Side-chain changes in a nanobody designed against a UBC core domain-containing protein

Target sequence: MNDRMEQELKLLRKDFPDLEFKEDSMWIRIPFYNLPPDIWNRDTATVCFQIPPGYPGNPPYGFFVMDGLRLKEADEKPTNYEEPAQTPFDGSWGKFSWAHNNSWRATSDLSSGSNLLNFVRSFQDRLKEGK

Starting nanobody sequence: DVQLVESGGGSVQAGGSLRLSCAASGRTSSLIIMAWFRQAPGKEREFVVAILPKDGIASYADSVKGRFTISVDNAKDTVYLQMNSLKPEDTAVYYCAAGTDDDVKESNYPYWGLGTQVTVSS

A model of the two together, with the target as the first chain:
Amino acid sequence: MNDRMEQELKLLRKDFPDLEFKEDSMWIRIPFYNLPPDIWNRDTATVCFQIPPGYPGNPPYGFFVMDGLRLKEADEKPTNYEEPAQTPFDGSWGKFSWAHNNSWRATSDLSSGSNLLNFVRSFQDRLKEGK
Amino acid sequence: DVQLVESGGGSVQAGGSLRLSCAASGRTSSLIIMAWFRQAPGKEREFVVAILPKDGIASYADSVKGRFTISVDNAKDTVYLQMNSLKPEDTAVYYCAAGTDDDVKESNYPYWGLGTQVTVSS
Repeated sequence: MNDRMEQELKLLRKDFPDLEFKEDSMWIRIPFYNLPPDIWNRDTATVCFQIPPGYPGNPPYGFFVMDGLRLKEADEKPTNYEEPAQTPFDGSWGKFSWAHNNSWRATSDLSSGSNLLNFVRSFQDRLKEGK
Repeated sequence: DVQLVESGGGSVQAGGSLRLSCAASGRTSSLIIMAWFRQAPGKEREFVVAILPKDGIASYADSVKGRFTISVDNAKDTVYLQMNSLKPEDTAVYYCAAGTDDDVKESNYPYWGLGTQVTVSS
């Protein structure tokens, strides 16, 4: 694991102290991720995502939740979401096709530019869309 | 096909400590999550803490974070709730719950204990 990844994991663990990092496959799993209230059929879910080869130049794309996630009122799957999806973690998963934003820009300084904490926080933006 | 039995409730003075236990029996291998909820008189039942027994990872309600600690003994299929720095507001019946999904939502739990009373006097 390189120095940037150690620094990024340290930063992530401040917000998500119980995250699991699978270094052999470059996956992160975050248990008990809070979902926006009154939108989903769940209050929390385990989420996960892959750190791509060429990170931080290559941004992560998509995030996974345990399958069965549905919109509360309509009882329907969200848009741009597929089940089943494959992860290296136990259980059954669905995948959101999600990019953080149009302006991924990593720098050598984690206090500026894009990083994994930004990406994980952006899941809230997708989940709040409620569709 | 899963039974949950709480124990360890009682009366203490504010600032005191109690340790609750919840023993699970039956088809416990299907359990993904165990949790404590509490209900004070005249109030809705509220989430206290959940644990994923396989990983030992827990999520706490803000009102108890830093004061309560959940742990699991997988050999005994038992979870423990260590409650420190107790306040009168912690007075409630504490219920153990268990489910087969990792969601903390109250409706996620098919299995519930009968509860144990905790009383904190000022």

The site on the target consisted mainly of loops, including Pro31, Phe32 and the stretch from Asn41 to Thr46, with Arg29 and Met66 contributed by strands. Residues are numbered sequentially along each chain, without an antibody numbering scheme. All structures and binding outcomes described here were computed, and none was measured.

In the starting model, nanobody Ile33 in CDR1 and Ala50, Leu52, Ile57 and Ser59 in CDR2 gathered around target Phe32. Nanobody Lys54 and Asp55 formed salt bridges with target Asp90 and Arg29, respectively. CDR3 ran along the target's Arg42 loop, with its Val104 touching both Phe32 and Thr44. Each step changed a nanobody residue in the best design so far, called the incumbent, and was compared with that design.

Step 1 changed Asp103 to Ser in CDR3, and predicted affinity was about the same. Serine still lay against target Arg42 and hydrogen-bonded to the Asp43 backbone, but lacked the aspartate's bond to the Thr44 backbone. Nanobody Asp102 lost its salt bridge to Arg42 and gained a backbone hydrogen bond to Thr44, while nanobody Lys105 and Asn108 picked up contacts with target Arg42 and Asn41, respectively. Gains and losses apparently balanced, and the incumbent was kept.

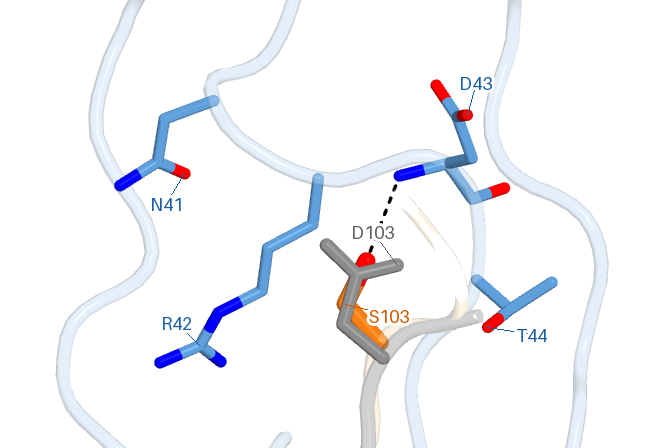
Asp103 to Ser beside target Asn41, Arg42, Asp43 and Thr44, with the old side chain in gray, the new one in orange and target residues in blue. Only one of the repeated predictions is pictured each time, with dashes for its possible hydrogen bonds; some don't hold up in repeat predictions, and the text doesn't count them.

In step 2, Asp102 to Gly in CDR3 was predicted to impair binding severely. The aspartate had paired with target Arg42, hydrogen-bonded to the side chain and backbone of Thr46, and rested against Met66. The variant could not be placed reliably on the target. Glycine has no side chain to supply these interactions and may also have loosened the loop.

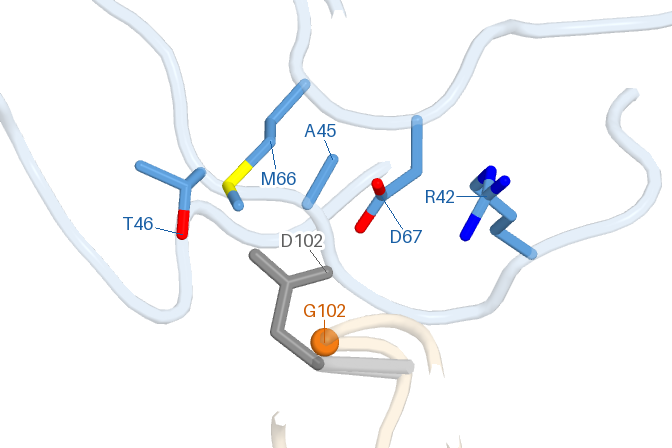
Asp102 to Gly, with target Arg42, Ala45, Thr46, Met66 and Asp67.

Step 3 changed Leu52 to Ser in CDR2, and the modelled interface deteriorated sharply, leaving no dependable pose. Leucine had sat against the ring of target Phe32. A short, polar serine probably could not provide the same nonpolar cover.

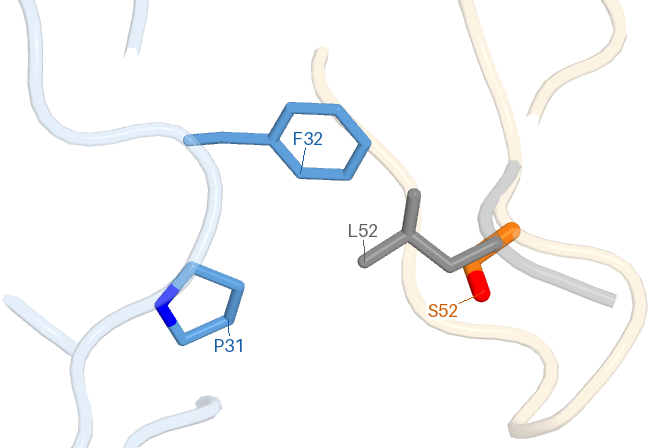
Leu52 to Ser, with target Pro31 and Phe32.

Leu52 to Glu, in step 4, also gave much lower predicted affinity and an uncertain placement. Glutamate is long enough to reach target Phe32, but burying a carboxylate beside a hydrocarbon ring costs hydration. Length without nonpolar character therefore seemed insufficient.

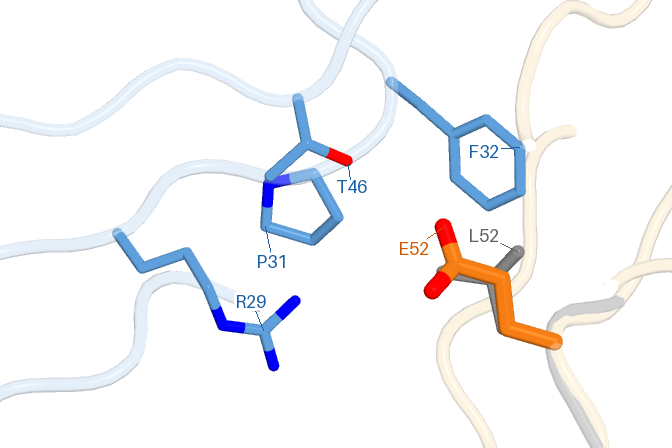
Leu52 to Glu, laid onto the earlier design's pose, with target Arg29, Pro31, Phe32 and Thr46.

With Asp102 to Phe in step 5, the modelled interface deteriorated greatly and no credible complex emerged. An aromatic ring might in principle suit target Met66, but it cannot replace a carboxylate's bonds to Arg42 and Thr46. Together with the glycine result, this suggested that the position depended on polar bonding.

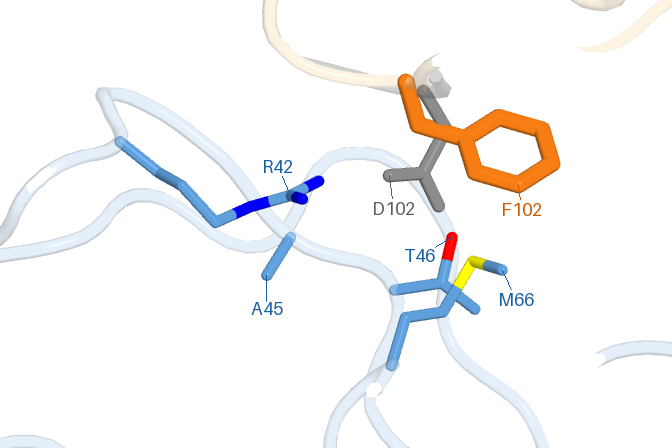
Asp102 to Phe, laid onto the earlier design's pose, with target Arg42, Ala45, Thr46 and Met66.

Step 6 changed Ile57 to His in CDR2, which was predicted to impair binding. Isoleucine had touched target Asp18, Pro31 and Phe32. Histidine kept the first two and added a hydrogen bond to the Asp18 backbone, but left Phe32, and nanobody Asp102 also parted from target Met66. The new bond apparently did not compensate for the lost packing.

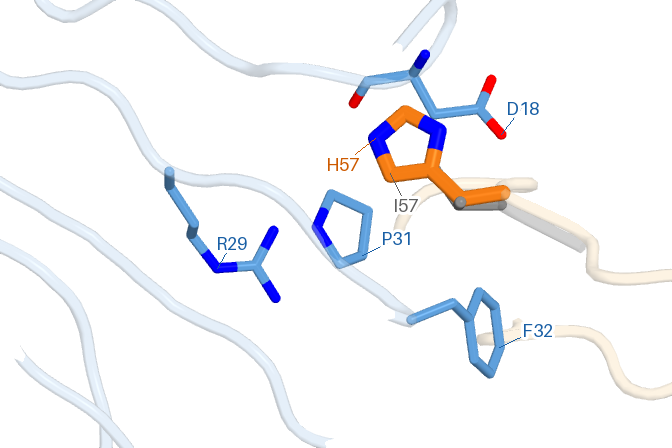
Ile57 to His, with target Asp18, Arg29, Pro31 and Phe32.

Predicted affinity was lower after step 7, Lys105 to Arg in CDR3. Lysine had lain against target Asp43, close to the like charge of Lys72. Arginine kept the Asp43 contact, moved clear of Lys72, and reached Asn41, hydrogen-bonding to its backbone. These contacts looked favorable and did not explain the outcome.

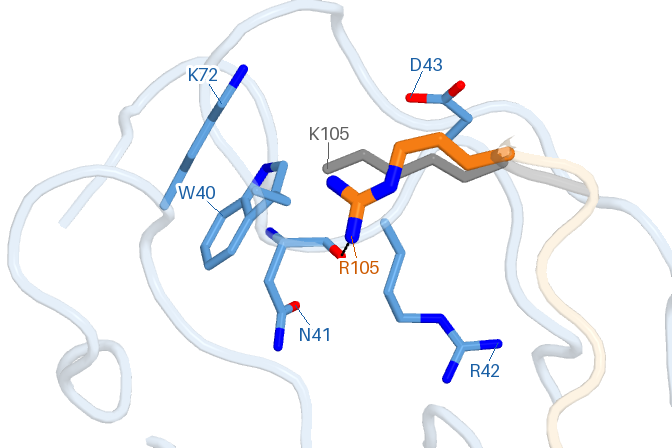
Lys105 to Arg, with target Trp40, Asn41, Arg42, Asp43 and Lys72.

In step 8, Ala50 to Ile in CDR2 caused a large deterioration of the modelled interface, and the binding geometry became uncertain. Alanine's methyl group already touched target Phe32. A larger, branched side chain probably crowded the ring or neighboring nanobody residues.

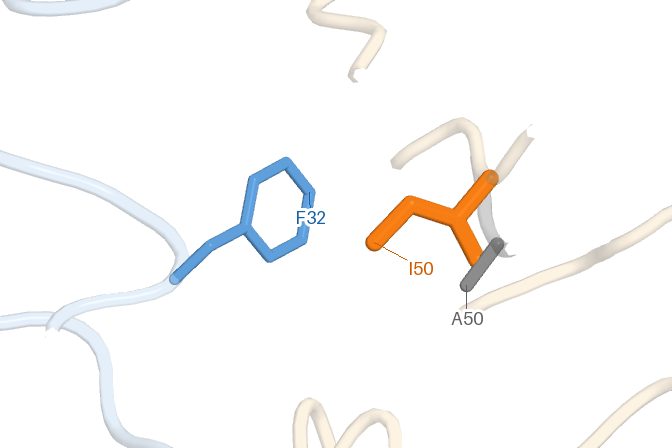
Ala50 to Ile, with target Phe32.

Step 9, Asp103 to Phe, was predicted to impair binding strongly and yielded no trustworthy pose. The aspartate had fitted beside target Arg42 and bonded to the backbone of Asp43 and Thr44. Phenylalanine's side chain cannot form such hydrogen bonds and was probably too bulky for this spot.

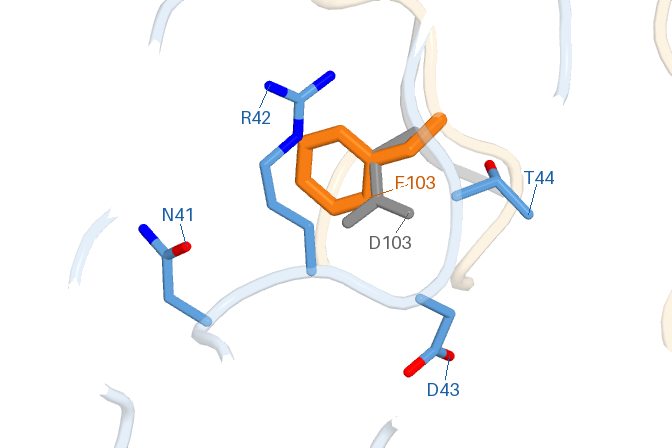
Asp103 to Phe, with target Asn41, Arg42, Asp43 and Thr44.

For Asp103 to Tyr in step 10, predicted affinity was likewise far lower, with no settled placement. Tyrosine has a hydroxyl, as did the tolerated serine, but carries it at the far end of a large ring. It was probably poorly positioned to reach the target backbone at Asp43 and Thr44.

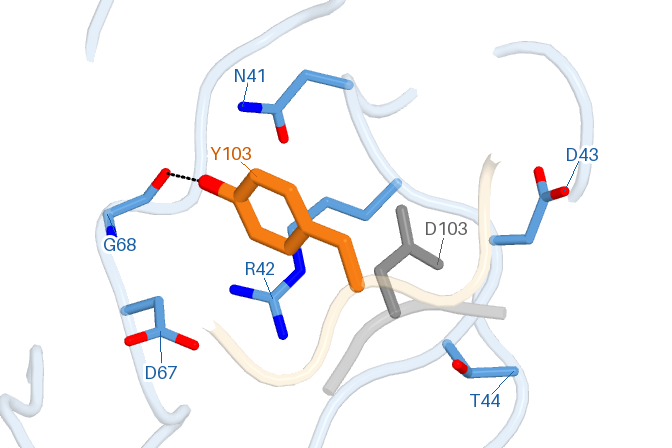
Asp103 to Tyr, with target Asn41, Arg42, Asp43, Thr44, Asp67 and Gly68.

Step 11 changed Asp101 to Val in CDR3, and the modelled interface improved. The aspartate's salt bridge to target Arg42 gave way to valine packing against Asp67. Nanobody Asp102 gained a backbone hydrogen bond to Arg42, although it also came near the like charge of Asp67. Removing one of three consecutive aspartates may have eased repulsion and let the loop settle more favorably. This variant became the incumbent, and Val101 was carried forward.

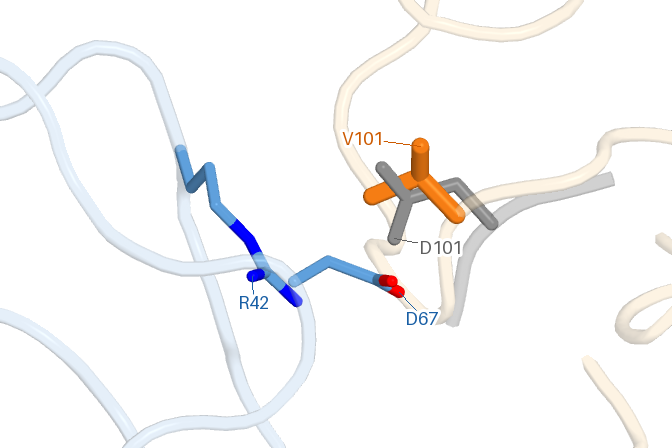
Asp101 to Val, with target Arg42 and Asp67.

In step 12, Asp103 to Asn was predicted to impair binding severely, and the model could not position the variant with confidence. Asparagine is close to aspartate in size, but trades a charged oxygen for a hydrogen-bond donor, which may suit the backbone at target Asp43 and Thr44 poorly. Charge loss alone was an incomplete explanation, since neutral serine had been tolerated, albeit before Val101 was introduced.

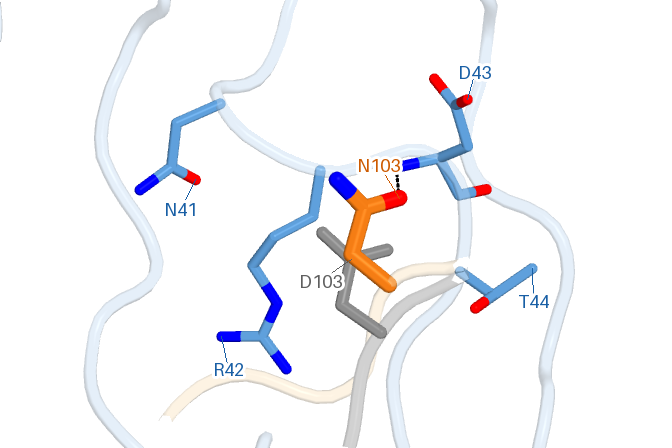
Asp103 to Asn, with target Asn41, Arg42, Asp43 and Thr44.

Predicted affinity was higher after step 13, Asn108 to Gln in CDR3. Asparagine had only grazed target Asn41 and Arg42, whereas glutamine, one methylene longer, hydrogen-bonded to the Asn41 backbone. Nanobody Asp103 gained a salt bridge to Arg42, and nanobody Lys105 gained one to Asp43 along with contact to Asn41. The added reach seemed to seat CDR3 more closely against the target loop. The new incumbent carried both Val101 and Gln108.

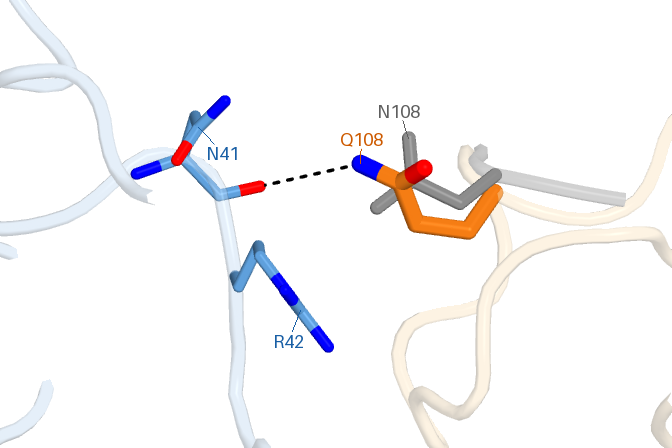
Asn108 to Gln, with target Asn41 and Arg42.

Step 14 changed Leu52 to Pro, and the modelled interface deteriorated badly, with no reliable pose. Proline is nonpolar but lacks leucine's reach and constrains the backbone. As with serine and glutamate, the likely cost was the loss of leucine's fit against target Phe32.

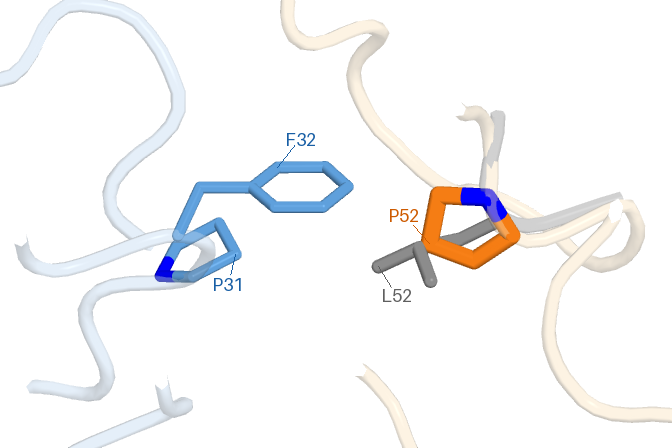
Leu52 to Pro, laid onto the earlier design's pose, with target Pro31 and Phe32.

Thr100 to Ser in CDR3, in step 15, left predicted affinity essentially unchanged. Both residues made only marginal contact with target Asp67, so the missing methyl group probably mattered little. The incumbent retained threonine.

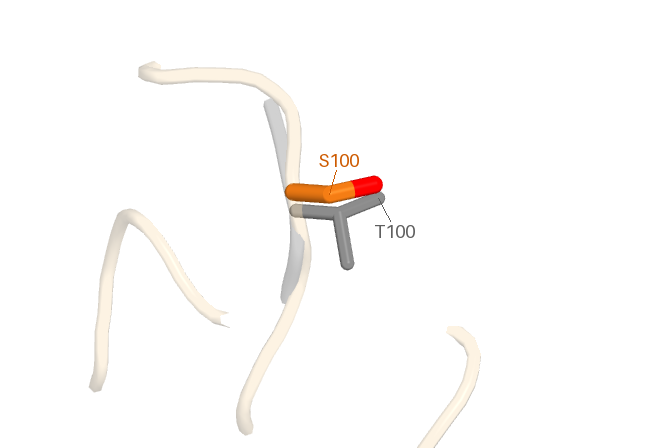
Thr100 to Ser, with no target residue close enough to be drawn.

The best design overall combined Asp101 to Val with Asn108 to Gln. Its interface was modelled with confidence, and its predicted affinity was much higher than that of the starting nanobody. Val101 was not among its final contacts, which suggested that this change helped indirectly.

Final nanobody sequence: DVQLVESGGGSVQAGGSLRLSCAASGRTSSLIIMAWFRQAPGKEREFVVAILPKDGIASYADSVKGRFTISVDNAKDTVYLQMNSLKPEDTAVYYCAAGTVDDVKESQYPYWGLGTQVTVSS

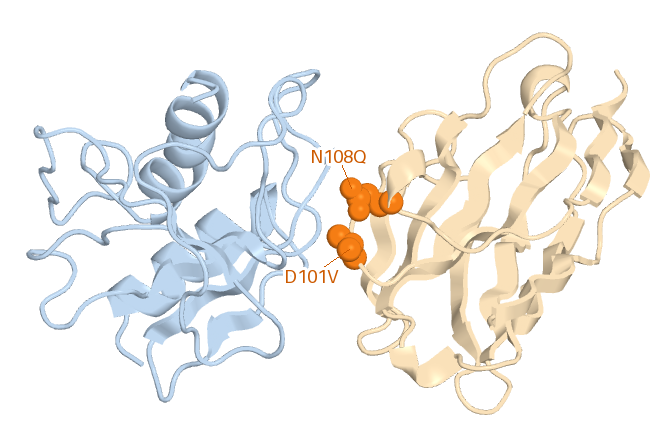
The whole final complex, with the target in pale blue, the nanobody in pale orange and the side chains that differ from the start as orange spheres.

Overall, the predictions favored a snug, largely nonpolar surround for target Phe32, with a small Ala50 and aliphatic Leu52 and Ile57 on the nanobody. Nanobody Ile33, Ser59 and Val104 completed this patch, and the salt bridges from Lys54 and Asp55 persisted, though none of these positions was varied. Along the target loop from Asn41 to Thr46, the predictions favored precisely placed polar groups from the nanobody: aspartates at 102 and 103, lysine at 105 and glutamine at 108. Position 101 did better with valine than with aspartate, and serine was tolerated at 100 and, in the starting design, at 103. The predictions disfavored extra bulk at 50, polar residues or proline at 52, histidine at 57, glycine or phenylalanine at 102, aromatic rings or asparagine at 103, and arginine at 105.